The surface this binder covered had two neighbouring parts: an exposed β-strand, whose backbone was available for pairing, and a helix with several nonpolar side chains. Both belonged to the N-terminal RCK domain of human calcium-activated potassium channel subunit alpha-1. The binder was a 69-residue minibinder. All structures and binding outcomes here were computed predictions, not measurements.

Target sequence: SGHVVVCIFGDVSSALIGLRNLVMPLRASNFHYHELKHIVFVGSIEYLKREWETLHNFPKVSILPGTPLSRADLRAVNINLCDMCVILSANQNNIDDTSLQDKECILASLNIKSMQFDDSIGVLQANSQGFTPPGMDRSSPDNSP

Starting binder: LKKYQPPNFKLIIIPKKTGKSARITTFEEDGKYYLIIIIDGKEEKFELDEPLTEEEFVEILKRIFLLLN

Predicted starting complex, target first:
């Protein structure tokens, strides 16, 4: 709780964003190790391995290989308990189809907002849910086909 | 000398407390560099003759993170 989740869209061919430049501003007001927020990066292992060369130098930074479009991956990093979520794309399409480039980030942002917001009011709107509680559905831990 | 403006990327920031979001878009077109910042629906667009330096980019992010907290 109180951590930051950073969602990355990128692959082996993506130019590096330089994620160290995201960590420093997230910690600009923290002078003590105990006050540092944990930062978890979610994205493809191929991209994150390349960024890790600089990221591993920071305390309380970790990665989760996965995709920001997966609700299971977002639950694994406790997205509902984080203080802030940052979504960014390292994809290098030459701006010739901006609507397609935006689509991933927008979809992830909508999923994340619904997960954070629905935790506070989801009980009152449960009759529209299609999601089975985890303890009652042991037949489908891999619910993604 | 060190030029830093990530090409054609999108950044969306969703702080839990406020429900507000910030969106940062950078791109290059015809030798000009653009920075678009949208905070809670309010858009500001900047046209630059040169890419942001790494330090300038970090400072912009720091200010946005502070505004959203």
């Amino acid at each position: 709780s109180g951590h930051v989740v950073v969602c990355i869209f990128g692959d082996v061919s993506s130019a590096l964003i330089g994620l160290r430049n995201l960590v420093m501003p997230l910690r600009a007001s923290n002078f003590h190790y105990h006050e540092l927020k944990h930062i978890v990066f979610v994205g493809s292992i191929e991209y994150l391995k390349r960024e890790w060369e600089t990221l591993h130098n920071f305390p309380k930074v970790s990665i989760l290989p996965g995709t920001p479009l997966s609700r299971a991956d977002l639950r694994a990093v406790n997205i509902n308990l984080c203080d802030m979520c940052v979504i960014l794309s390292a994809n290098q399409n030459n701006i010739d189809d901006t609507s397609l480039q935006d689509k991933e980030c927008i979809l992830a942002s909508l999923n994340i907002k619904s997960m954070q917001f629905d935790d506070s009011i989801g009980v009152l709107q449960a009759n529209s849910q299609g999601f089975t509680p985890p303890g009652m559905d042991r037949s489908s831990p891999d619910n993604s086909p | 000398l060190k030029k830093y403006q990530p090409p054609n990327f999108k950044l969306i920031i969703i702080p839990k407390k406020t429900g507000k979001s910030a969106r940062i878009t950078t791109f290059e077109e015809d030798g000009k560099y653009y920075l678009i910042i949208i905070i809670d629906g309010k858009e500001e667009k900047f046209e630059l003759d040169e890419p942001l330096t790494e330090e300038e980019f970090v400072e912009i992010l720091k200010r946005i993170f502070l505004l959203l907290n």

In the starting model, the binder's first strand ran alongside the target's, with binder K10, I12, I14 and the following loop residue K16 making backbone hydrogen bonds to target S89, I87, C85 and D83. Binder K10 and R23 formed salt bridges with target D102. On the binder's helix, V58, L61, K62 and F65 gathered around target P25, while E54 paired with target R20.

Trial 1, V58Y+K62M+F65L, had no appreciable effect on predicted binding. On the binder's helix, the tyrosine gave up valine's contact with target P25 but reached G18 and L22 and hydrogen-bonded to the backbone of I17. Binder M62 added target L22, whereas L65 kept only M84 from the patch that phenylalanine had covered. The pose shifted, and binder K10 lost its backbone bond to target S89. Gains and losses may have cancelled, and the starting design was retained.

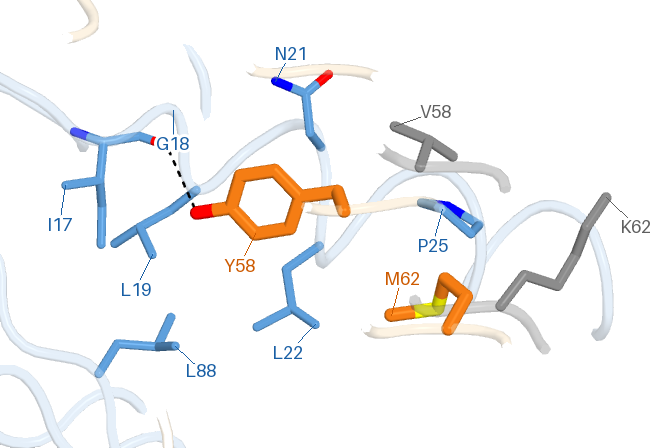
V58Y and K62M are shown near target I17, N21, L22 and P25, with old side chains gray, new ones orange and target residues blue. Dashes in these pictures mark polar contacts in a single prediction; some don't hold up in repeat predictions, and the text doesn't count them.

In trial 2, introducing K16T+E54Y+V58W lowered the predicted affinity. In the loop, threonine lost lysine's hydrogen bonds to target N80 and D83. On the helix, the uncharged Y54 lost the salt bridge to target R20, and the bulky W58 lay against target P25, L26 and M84. The binder adopted a different pose, so the lost bonds could have been either cause or consequence. These mutations were dropped.

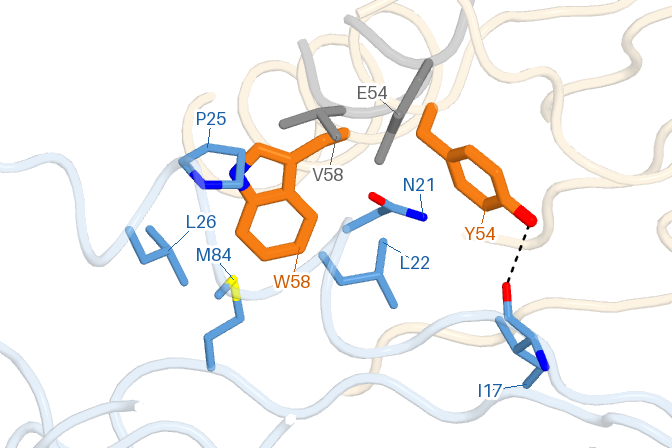
V58W and E54Y are shown near target I17, N21, P25 and M84, with the old binder laid onto the new pose.

With L61M+K62I in place, trial 3 was predicted to slightly outperform the best design so far. Binder M61 stayed on target P25 but left L22. Isoleucine at 62 touched target A28 as well as P25, and binder L66, a helical turn further along, met target S29. Proline and alanine offer nonpolar surface, which plausibly suited isoleucine better than a charged lysine, although neither mutation was tested alone. Both were carried forward.

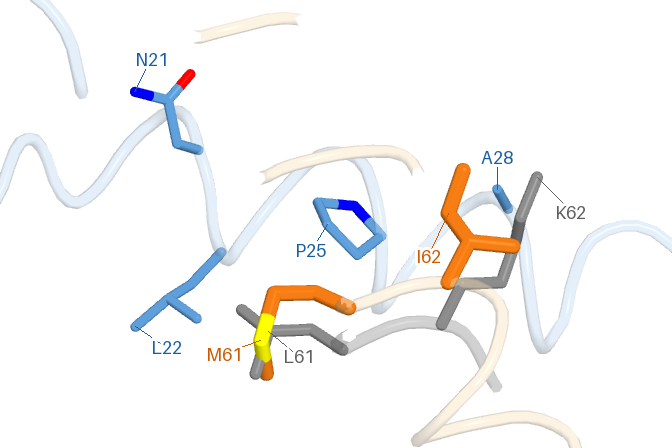
L61M and K62I are shown with target N21, L22, P25 and A28.

The computed verdict on trial 4, I62R, was essentially unchanged binding. Arginine kept target A28 and lost P25, while new contacts appeared near the binder's N-terminus. Position 62 could evidently accommodate a positive charge, which cautioned against explaining the previous gain by charge removal alone. Isoleucine stayed.

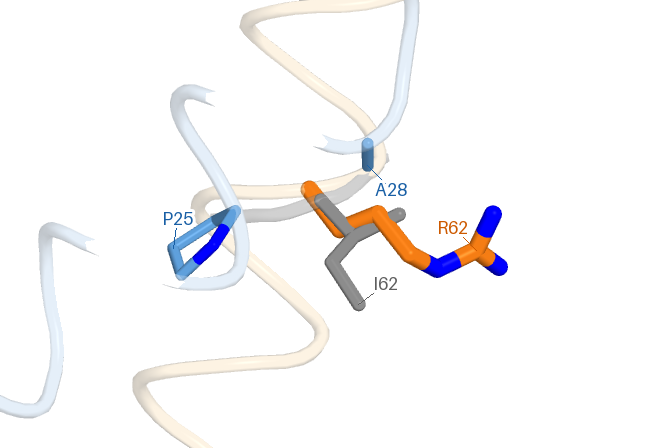
I62R is shown beside target P25 and A28.

With F9H+I14T, in trial 5, the binder was predicted to hold the target far less firmly. Both mutations made the first strand more polar. Beforehand, binder F9 had rested on target L88, and I14 had paired with the backbone of target C85. Afterwards the binder could not be placed reliably, leaving no new contacts to interpret. Loss of hydrophobic packing was a reasonable guess, but this trial could not say at which position. The pair was discarded.

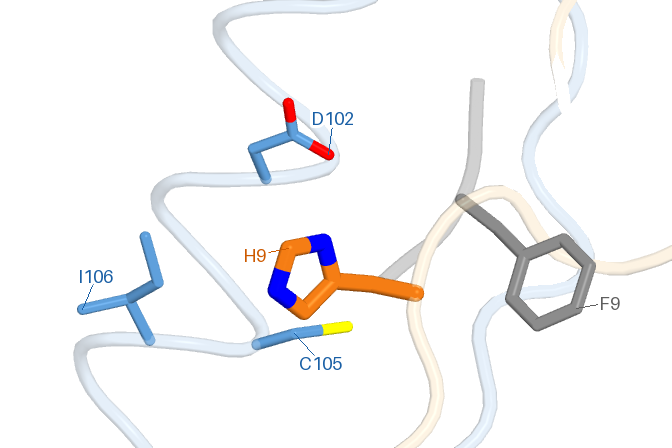
F9H is shown near target D102, C105 and I106, with the old binder laid onto the new pose.

When Q5M was applied in trial 6, binding was predicted to strengthen greatly. Glutamine, in the binder's N-terminal loop, had made no consistent contact. Methionine only grazed target I17 and N21, but its neighbour P6 now settled against target A15 and I17. A flexible, nonpolar side chain may have helped this loop lie against a hydrophobic loop of the target, though such light contacts did not fully explain so large a gain. As a lone mutation, Q5M earned the credit, and it was kept.

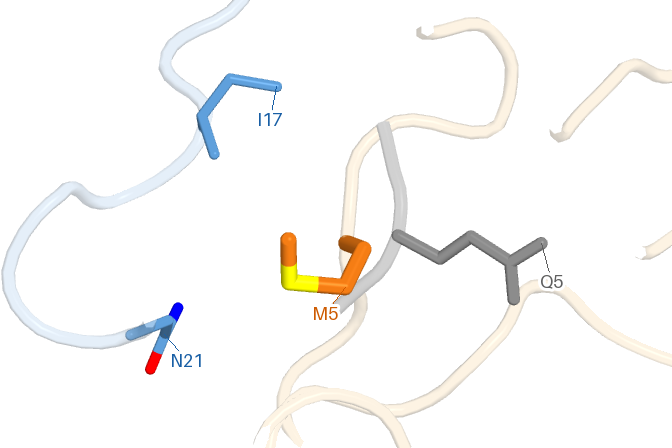
Q5M is shown with target I17 and N21.

Trial 7, N8E+L11I+P15N, was slightly favorable in the prediction. Binder E8 only brushed target Q92, where asparagine had packed, and I11 kept target L88 but lost V86. At the strand's far end, N15 sat more closely on target M84 than proline had. Nearby, binder I13 regained target V86, and K16 hydrogen-bonded to the backbone of target I79. Proline restricts the backbone, so its removal may have let this end fit better, but its share was not isolated. All three mutations joined the best design so far.

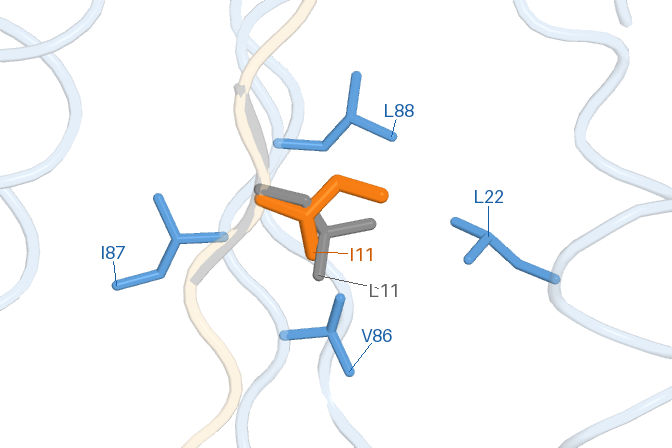
L11I is shown among target L22, V86, I87 and L88.

Introducing I11L+I14D in trial 8 kept the predicted affinity about level. Leucine touched target L22 and V86 in addition to L88, while elsewhere binder E54 lost its salt bridge to target R20. Aspartate preserved the bond to target C85, which used backbone atoms and so did not require a hydrophobic side chain. Neither mutation was adopted.

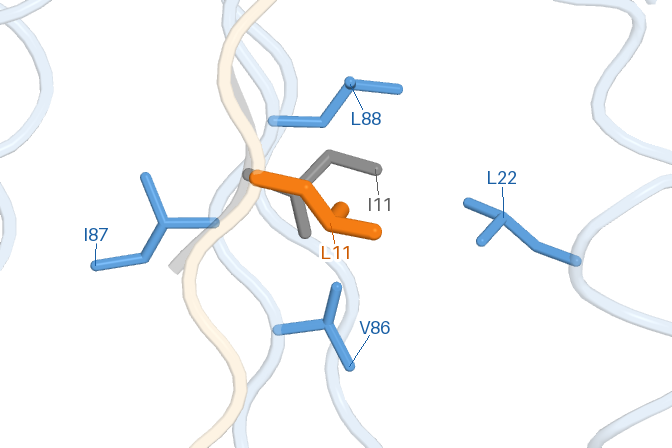
I11L is shown among target L22, V86, I87 and L88.

With T26V+V58Y+F65L in place, trial 9 roughly matched the best design so far in modelled binding. Position 26, on the binder's second strand, made no lasting contact with either side chain. Y58 exchanged target N21 for M24 while keeping P25, and L65 covered target P25, L26 and M84 as phenylalanine had. That patch seemed not to need an aromatic ring. The set was left behind.

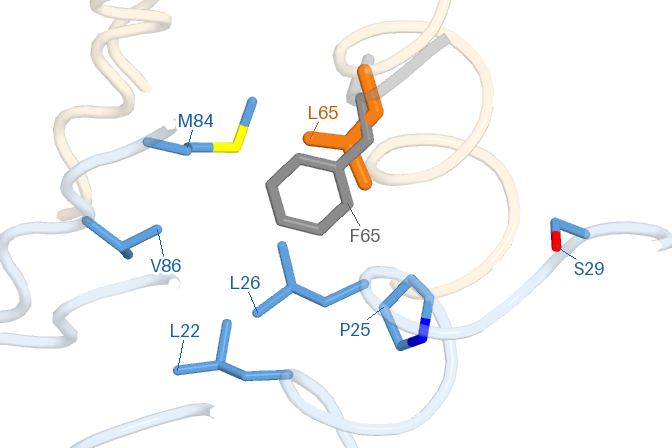
F65L is shown facing target P25, L26 and M84.

For trial 10, V58H+F65L, the verdict was little change in predicted binding. Histidine lay on target M24 and P25, as tyrosine had, and leucine again covered phenylalanine's patch. Binder I62 and L66 slipped off target A28 and S29 without an evident net cost, suggesting that those contacts were secondary. Nothing was carried forward.

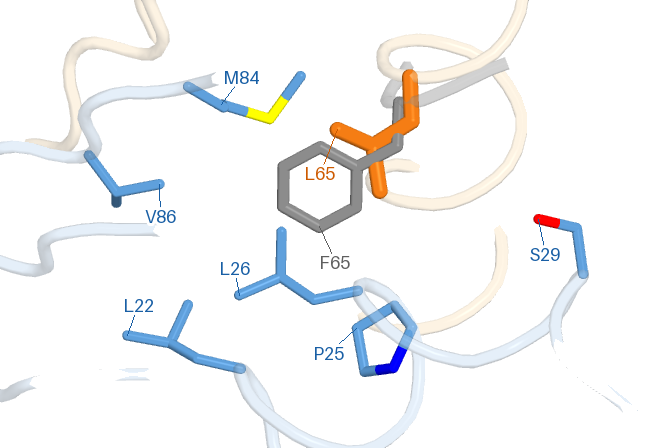
F65L is shown with target P25, L26, S29 and M84.

With I14E+V58L, in trial 11, the binder was expected to hold the target about as firmly. Leucine added target M24 to valine's contacts with N21 and P25, and glutamate maintained the backbone bond to target C85. Neither was kept. Two acidic residues had now been tolerated at binder position 14, which made F9H the likelier cause of the decline in trial 5. That remained an inference, since the surrounding sequence differed and threonine was never tried alone.

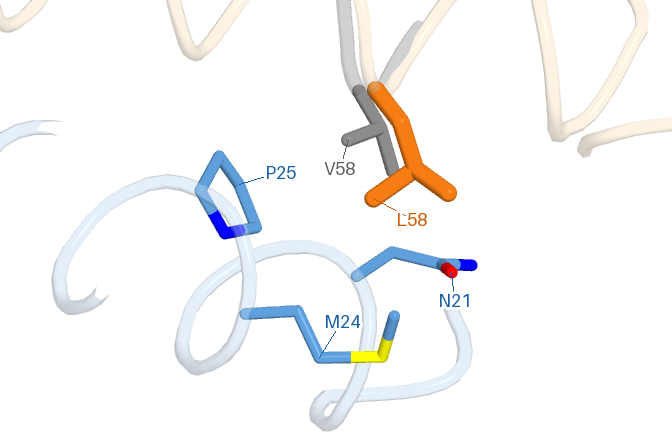
V58L is shown beside target N21, M24 and P25.

When E56I+F65L was applied in trial 12, binding was predicted to persist much as before. Binder position 56 lay on the helix but did not engage the target as either glutamate or isoleucine, so the added hydrophobic surface had no partner there. L65 once more retained target P25, L26 and M84. The best design so far stood.

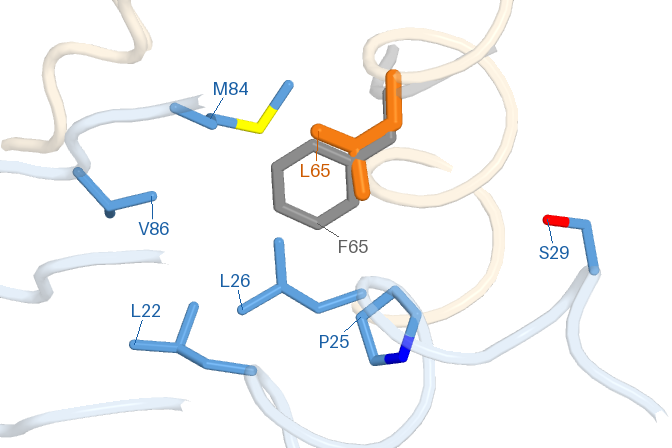
F65L is shown near target L22, P25, L26 and M84.

Trial 13, V58Y alone, had no clear effect on computed binding. The ring again traded target N21 for M24 and stayed on P25. Elsewhere, binder R23 gained a salt bridge to target D102 as K10 lost some packing there. With no accompanying mutation to mask a benefit, the larger side chain appeared to offer none, and valine remained.

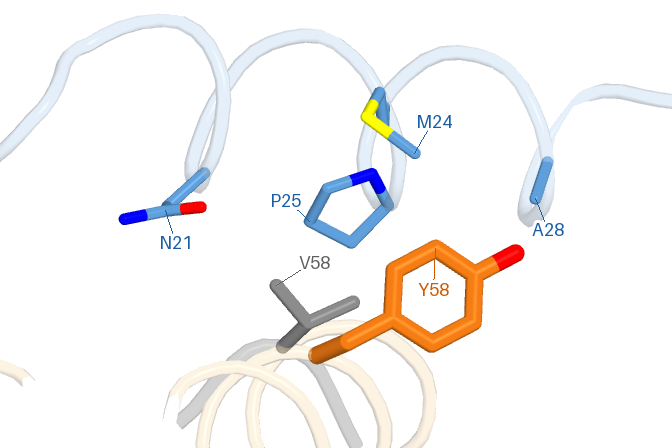
V58Y is shown with target N21, M24, P25 and A28.

In trial 14, introducing M5S+K10N+I13M sharply lowered the predicted affinity. Serine lost methionine's contact with target I17, and binder P6 and F9 left that residue too. N10 hydrogen-bonded to target D102 but lacked lysine's salt bridge, its packing against Q101 and C105, and its backbone bond to S89. Binder M13 kept target V86 and lost M84. The loop's withdrawal agreed with the lesson of Q5M, but any of the three mutations could have contributed, and all were rejected.

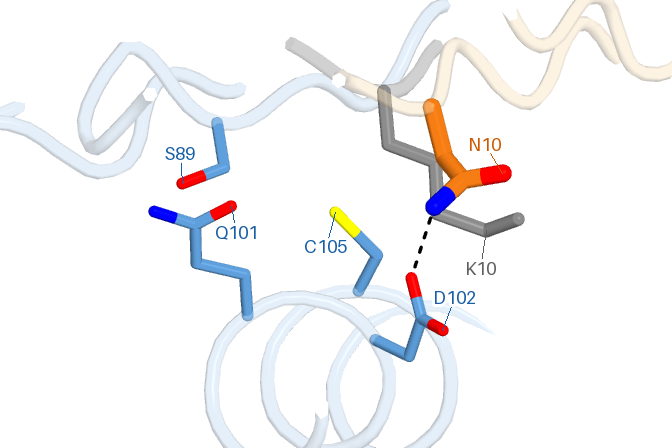
K10N is shown with target S89, Q101, D102 and C105.

The best design overall came from trial 7. It carried Q5M+N8E+L11I+P15N+L61M+K62I and was predicted to bind far better than the start.

Final binder: LKKYMPPEFKIIIINKKTGKSARITTFEEDGKYYLIIIIDGKEEKFELDEPLTEEEFVEIMIRIFLLLN

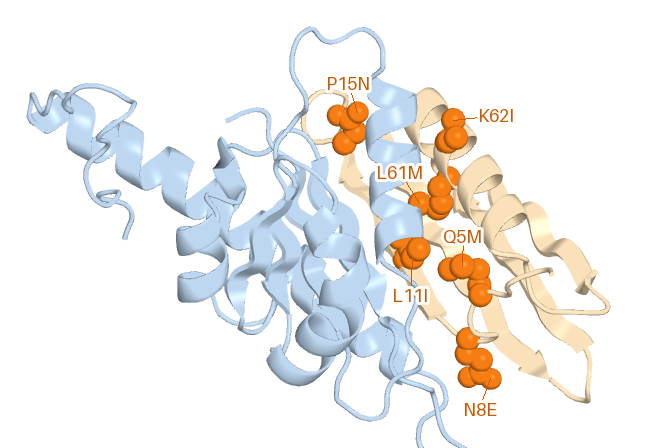
The final complex is shown with the target pale blue, the binder pale orange and the side chains that differ from the start as orange spheres.

The predictions favored a binder that paired its backbone at positions 10, 12, 14 and 16 with the target's exposed strand and brought nonpolar side chains onto target I17. Methionine at binder position 5 was the clearest single gain, with P6 and F9 sharing that patch. The favored strand had a long, positive side chain at 10 for target D102 and aliphatic ones at 11 and 13 for target L88, V86 and M84. The favored helix placed acidic E54 by target R20 and hydrophobic residues at 58, 61, 62 and 65 around target P25.

Binder positions 14, 58, 62 and 65 accepted several substitutions without predicted benefit. The changes to avoid, each seen only in combination, were polar replacements at 5 and 9, loss of the lysine at 10, and bulky aromatics at 54 and 58 together with threonine at 16.